Fitting a nanobody to the loops and charges of a bacterial epimerase

A binder for this site on the bacterial enzyme dTDP-4-dehydrorhamnose 3,5-epimerase has to satisfy mixed chemistry. Loops with hydrophobic side chains and exposed backbone lie beside an acidic strand and a helix bearing a lysine. Covering the greasy parts means displacing water from the charged ones, which then need new partners.

The target sequence: MKFNLINSSLPGCYEIVPEKFVDERGSLIKLFHDESFHEKGLQTNFAEEYFSVSNKNVLRGLHFQVPPKDHIKLVSSISGEIFDVVVDLRIGSPSYGEYEIFTLSGEKGNMVYIPQGLAHGFYVKKYPAIINCKTTTIFSPKYDRGIHWSSLNIPWPNKTPIVSKKDNNLPDFKQFESPFYY

The starting nanobody: EVQLLESGGGLVQAGDSLRLSCAASGRTLITYAVGWFRQAPGKEREFVAAIKWSVGKTYYADSVKGRFTISRDNAKNTVYLQMNSLKPEDTAIYYCAADKIVTNRRGLIASNIDYWGQGTQVTVSS

Every structure and outcome here is a computer prediction of binding, with nothing measured at the bench. Residues are numbered sequentially along each chain, without an antibody numbering scheme.

At the start, Thr31 in the binder's CDR1 rests on the target's Ile91 and Tyr96. In CDR2, Lys52, Lys57 and Tyr59 converge on the target's Glu98, while Val55 lies against its Pro94. In CDR3, Asp99 and Asp114 form salt bridges with the target's Lys174, and Ile101 nestles against its Leu152, Phe173 and Lys174. Each variant is built on and compared with the template, the best design so far.

With phenylalanine in place of Tyr59 and tyrosine in place of Ile113, predicted affinity turns out far lower. In the template, Tyr59 hydrogen-bonds to the target's Glu98 and Ile113 only grazes its Lys174. The variant removes a hydroxyl from one position and adds a bulky ring to the other. It has no reliable pose, and neither change can be blamed individually.

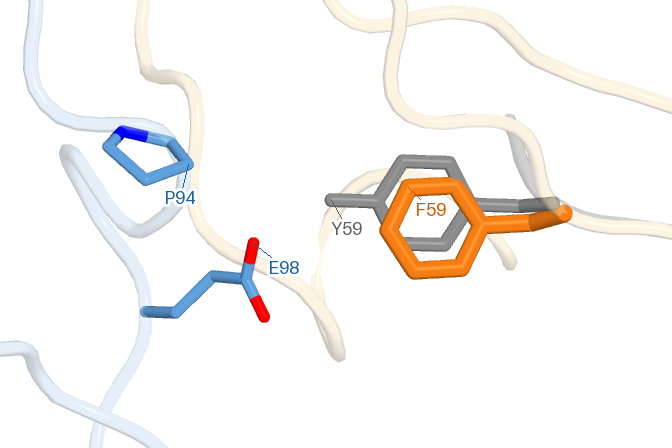
Phenylalanine in place of Tyr59 near the target's Pro94 and Glu98, laid onto the template's pose, with the old side chain gray, the new one orange and target residues blue. Each close-up shows one of several predicted models, with close polar atoms joined by dashes; the discussion ignores those that don't recur across predictions.

In the variant with aspartate in place of Tyr59, the modelled interaction is greatly weakened. The hydrogen bond to the target's Glu98 gives way to an uncertain pose. Aspartate discards the aromatic ring and brings a negative charge toward an acidic residue, either of which could explain the loss.

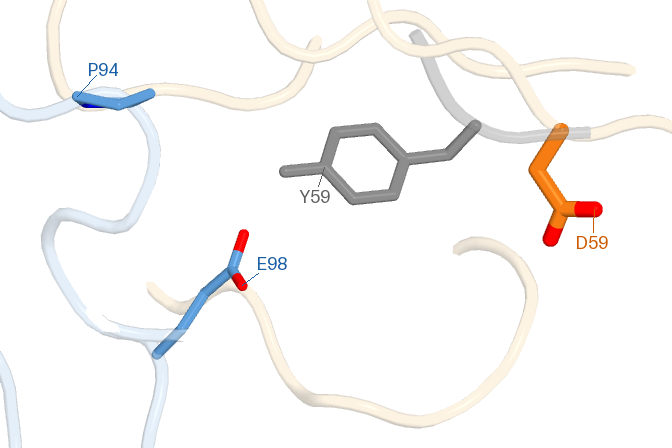
Aspartate in place of Tyr59, with the target's Pro94 and Glu98.

The binder bearing methionine in place of Ile30 and threonine in place of Ile101 is expected to stick less well than the template. Position 30 brushes the target's Ile91 either way. Threonine at 101 keeps the contact with the target's Leu152 but loses Phe173 and Lys174. The smaller, more polar side chain probably covers this hydrophobic patch poorly, though the methionine may also contribute.

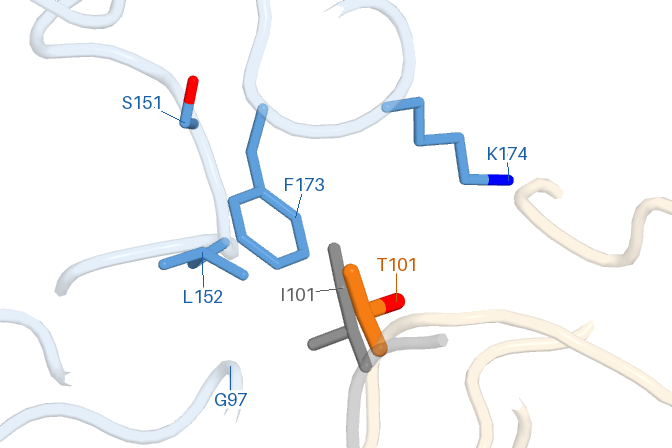
Threonine in place of Ile101, with the target's Gly97, Leu152, Phe173 and Lys174.

The variant with arginine in place of Lys100 and phenylalanine in place of Thr103 seems, by computation, to bind far less strongly. Both original residues are peripheral, with Lys100 skimming the target's Phe173 and Lys174, and Thr103 its Tyr99. No dependable pose emerges. Larger side chains might crowd CDR3, but such light contacts do not explain the drop.

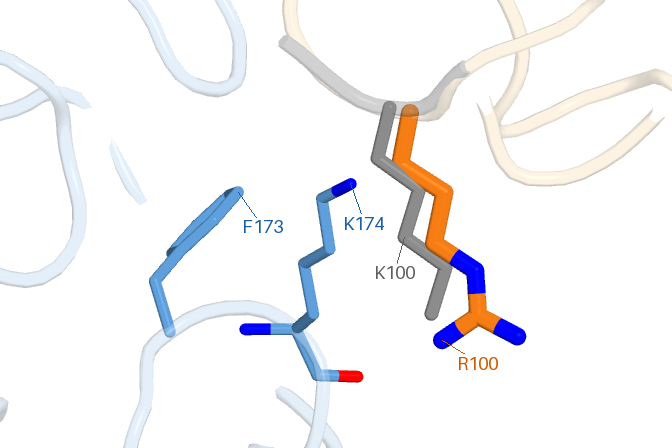
Arginine in place of Lys100, laid onto the template's pose beside the target's Phe173 and Lys174.

Predicted affinity with threonine in place of Asn112 is essentially unchanged. Both residues make a backbone hydrogen bond with the target's Lys174, and a bond made through the main chain can survive a side-chain swap. The template keeps its asparagine.

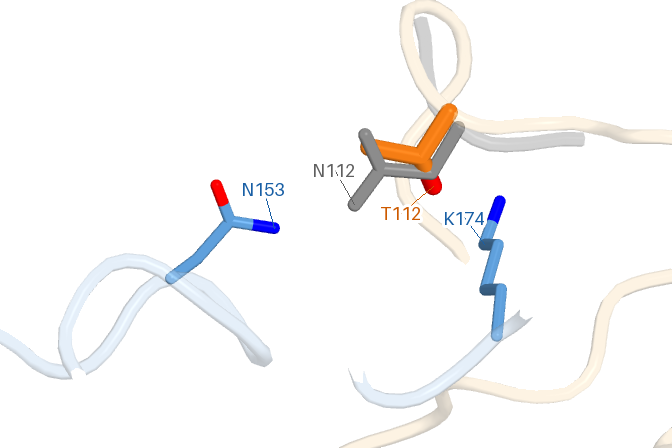
Threonine in place of Asn112, with the target's Asn153 and Lys174.

With glycine in place of Asn104 and alanine in place of Ser111, the computed interaction is about preserved. Glycine gives up a faint contact with the target's Glu98, and position 111 has no lasting contact before or after. Neither original side chain appears to contribute much, and the template stays as it is.

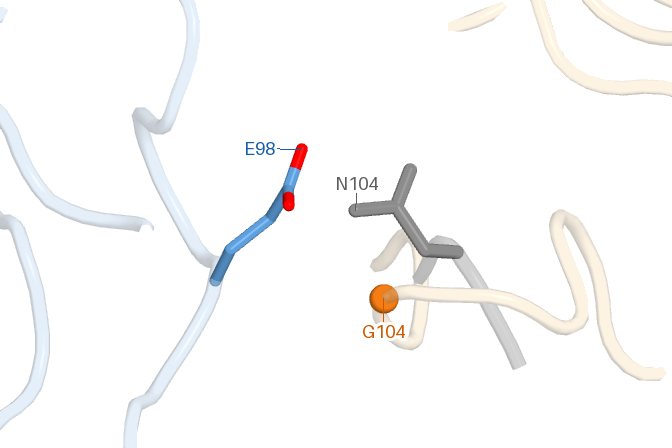
Glycine in place of Asn104, with the target's Glu98.

The binder carrying threonine in place of Val55 and leucine in place of Arg105 is predicted to hold on far worse than the template. Val55 had rested on the target's Pro94, whereas Arg105 had no consistent partner, and the variant has no trustworthy pose. A hydroxyl may suit the proline ring less than a methyl does, or the leucine may disturb CDR3.

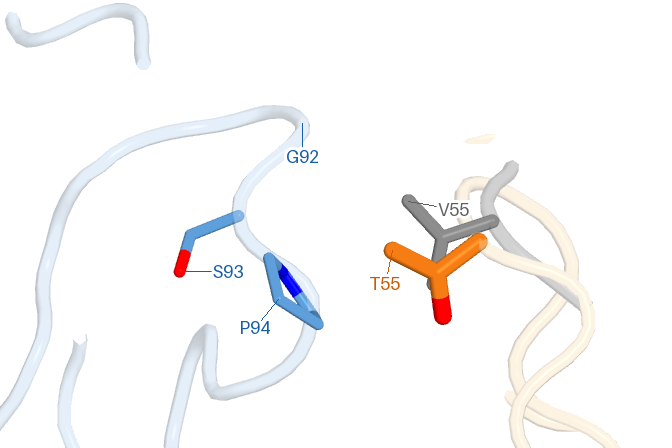
Threonine in place of Val55, laid onto the template's pose by the target's Gly92, Ser93 and Pro94.

It seems that the variant with glutamate in place of Asp99 and aspartate in place of Asn112 binds far less strongly in the model. Both original residues engage the target's Lys174, by a salt bridge and a backbone hydrogen bond respectively, and the pose is now unresolved. More negative charge near a lysine sounds attractive, but a longer acid may misalign the bridge, and an extra one may repel the binder's own carboxylates.

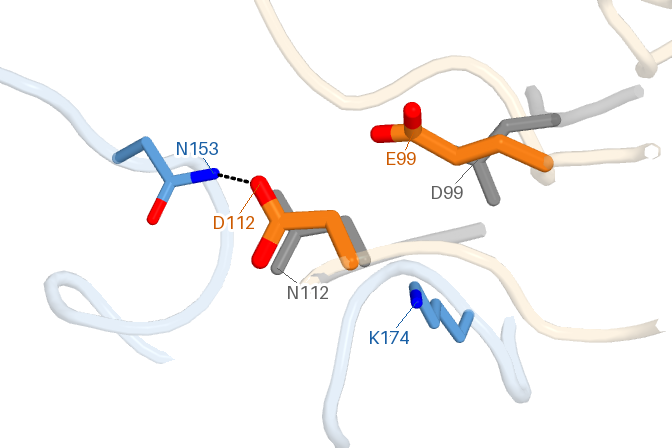
Glutamate in place of Asp99 and aspartate in place of Asn112, with the target's Asn153 and Lys174.

Following asparagine in place of Thr31 and alanine in place of Val55, computed affinity comes out lower. Position 31 still lies against the target's Ile91 and Tyr96, and position 55 against its Pro94, so the contacts offer no clear cause. Alanine's smaller surface or asparagine's greater polarity could make the same packing less favorable.

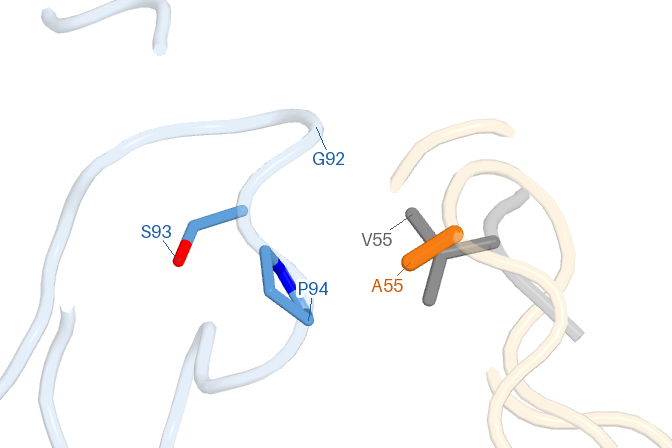
Alanine in place of Val55, with the target's Gly92, Ser93 and Pro94.

In the variant with methionine in place of Ile30 and arginine in place of Asp99, the predicted interaction is much weaker. A light touch on the target's Ile91 and a salt bridge to its Lys174 are replaced by no convincing pose. Reversing the charge beside that lysine is the likelier cause, since the earlier variant with Met30 kept its pose, but the arginine is not tested alone.

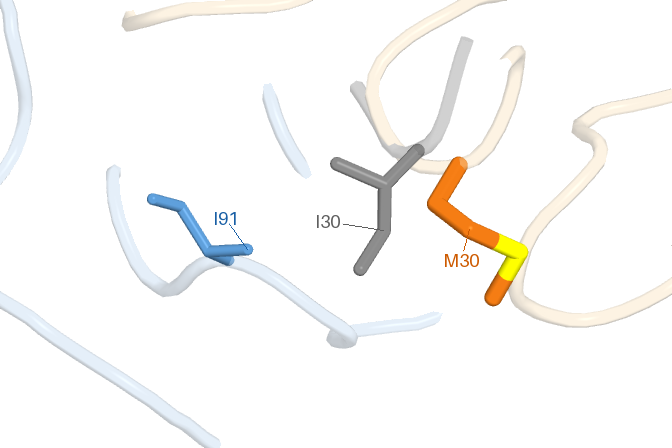
Methionine in place of Ile30, laid onto the template's pose next to the target's Ile91.

The binder with asparagine in place of Lys57 is modelled as sticking worse than the template. The lysine forms a salt bridge with the target's Glu98, while the shorter, neutral asparagine lies against its Pro94 and hydrogen-bonds to that residue's backbone. This single change suggests that the new contacts do not repay the lost charge pair.

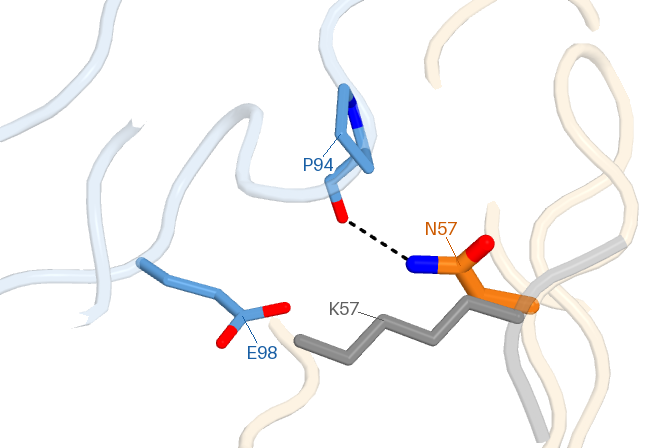
Asparagine in place of Lys57, with the target's Pro94 and Glu98.

The variant with leucine in place of Val102 and alanine in place of Asp114 looks, in the prediction, to bind much less strongly. Val102 only just reaches the target's Glu98, while Asp114 pairs with its Lys174. The variant finds no settled pose. Removing the carboxylate is a plausible cause, although leucine could also reshape the loop.

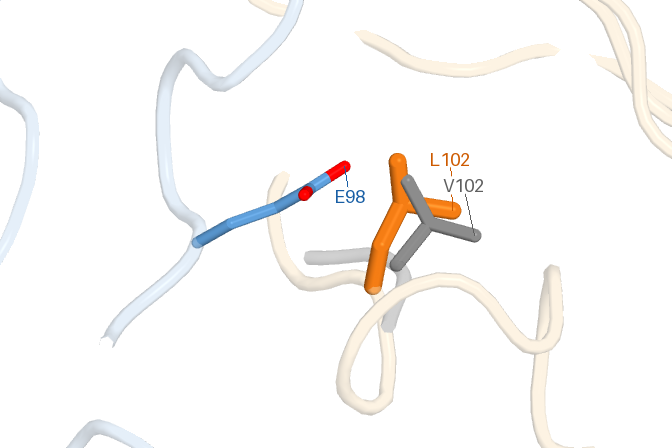
Leucine in place of Val102, with the target's Glu98.

With arginine in place of Asn104 and glycine in place of Arg105, predicted affinity turns out higher. The asparagine had merely brushed the target's Glu98, but Arg104 lies along its Tyr99 and forms a salt bridge with its Glu100. A long, positive side chain suits this aromatic and acidic stretch. Position 105 stays clear of the target, though glycine may help the loop adjust, so the credit cannot be divided. Elsewhere, the binder's Thr103 gains a hydrogen bond to the target's Asn153, and Lys57 settles against Pro94. This variant becomes the template.

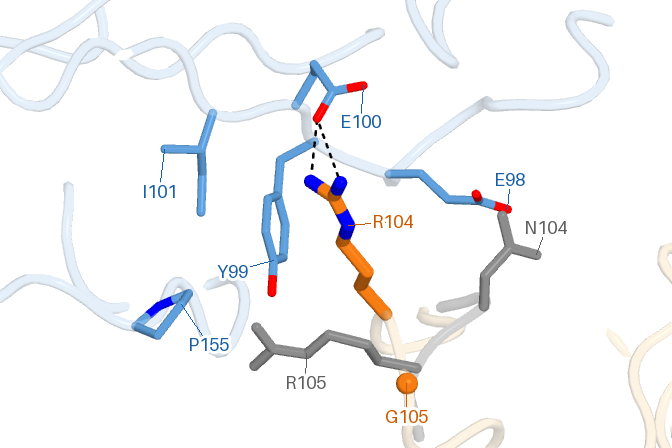
Arginine in place of Asn104 and glycine in place of Arg105, with the target's Glu98, Tyr99 and Glu100.

In the variant with tryptophan in place of Ile101 and alanine in place of Thr103, the computed interaction is sharply weakened. Ile101 had fitted against the target's Leu152, Phe173 and Lys174, and Thr103 had bonded to its Asn153. Now the pose cannot be pinned down. Tryptophan may be too large for the patch, and alanine has no hydroxyl to offer, so either could be responsible.

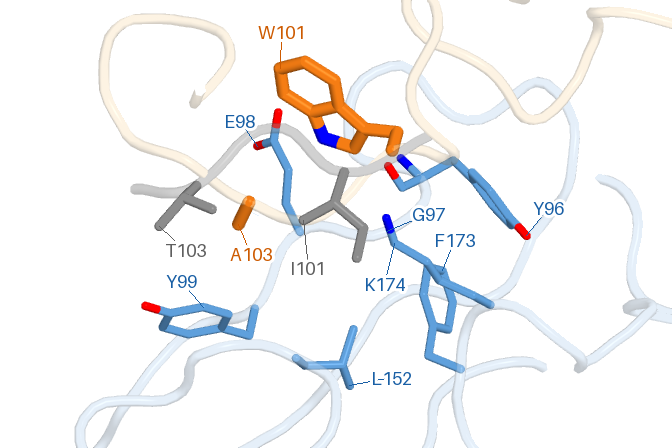
Tryptophan in place of Ile101 and alanine in place of Thr103, with the target's Tyr99, Leu152, Phe173 and Lys174.

The binder bearing glutamine in place of Asn112 is expected to stick better than the template. It keeps the backbone hydrogen bond with the target's Lys174 and adds a hydrogen bond to its Asn153. The extra methylene probably gives the amide a reach that asparagine and threonine lack. Glutamine is carried forward into the template.

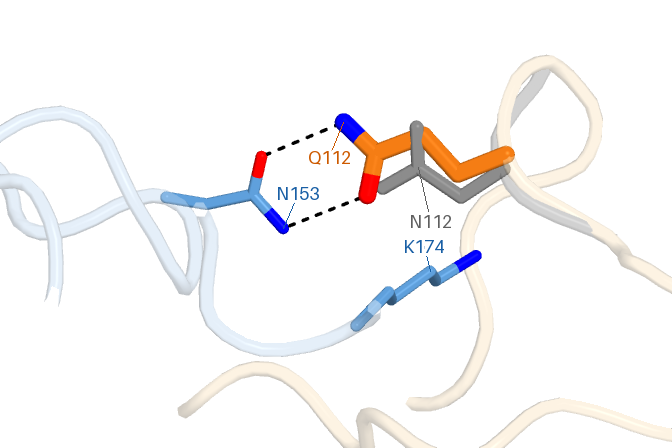
Glutamine in place of Asn112, with the target's Asn153 and Lys174.

It seems that the variant with phenylalanine in place of Tyr59, this time alone, binds about as strongly as the template in the model. The hydrogen bond to the target's Glu98 fades to a glancing contact, so the hydroxyl looks dispensable here. That points toward tyrosine at 113, or the combination, as the trouble in the first variant, although the template has since changed. Tyr59 stays.

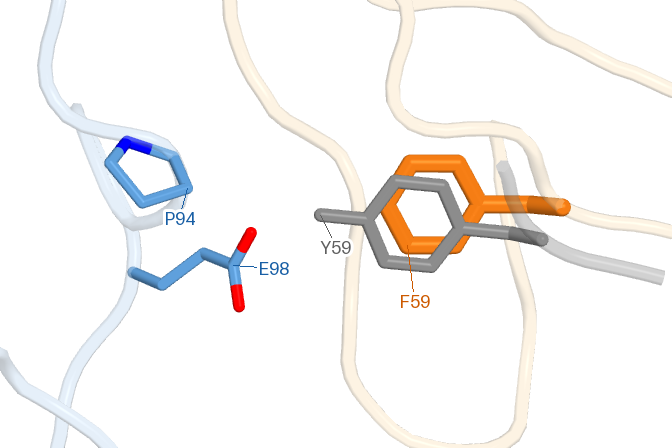
Phenylalanine in place of Tyr59, with the target's Pro94 and Glu98.

The best design overall carries Arg104, Gly105 and Gln112. It is predicted to bind far better than the starting nanobody, with a confidently modelled interface.

The final sequence: EVQLLESGGGLVQAGDSLRLSCAASGRTLITYAVGWFRQAPGKEREFVAAIKWSVGKTYYADSVKGRFTISRDNAKNTVYLQMNSLKPEDTAIYYCAADKIVTRGRGLIASQIDYWGQGTQVTVSS

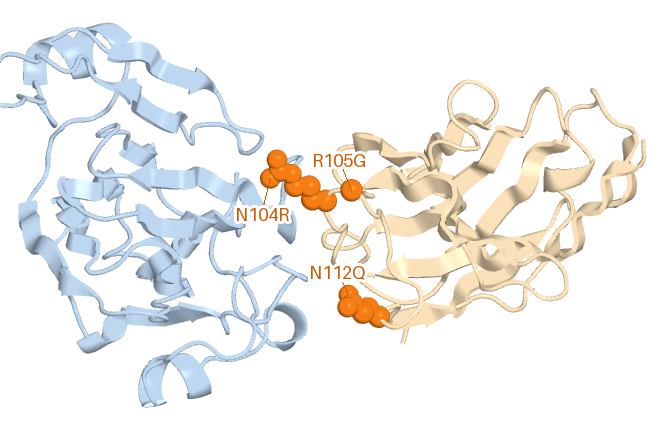
The final complex, with the target pale blue, the binder pale orange and side chains that differ from the start as orange spheres.

For this target, the predictions favor long, positive side chains facing the acidic strand: the binder's Lys52 and Lys57 at Glu98, and Arg104 at Glu100. Lys52 also bonds to the backbone of the target's Pro94 and Tyr96, though it is never varied. Position 59 accepts tyrosine or phenylalanine. Around the target's Lys174, the favored arrangement keeps aspartates at 99 and 114, while Thr103 and Gln112 supply neutral hydrogen bonds to its Asn153.

The hydrophobic contacts appear to suit modest, branched side chains, with the binder's Ile101 against Leu152 and Phe173, Val55 on Pro94, and Ile30 and Thr31 by Ile91. The clearest things to avoid are aspartate at 59 and trading away the lysine at 57. Evidence from paired changes also argues against shrinking or enlarging Ile101, replacing Val55, or disturbing the acids that meet the target's Lys174.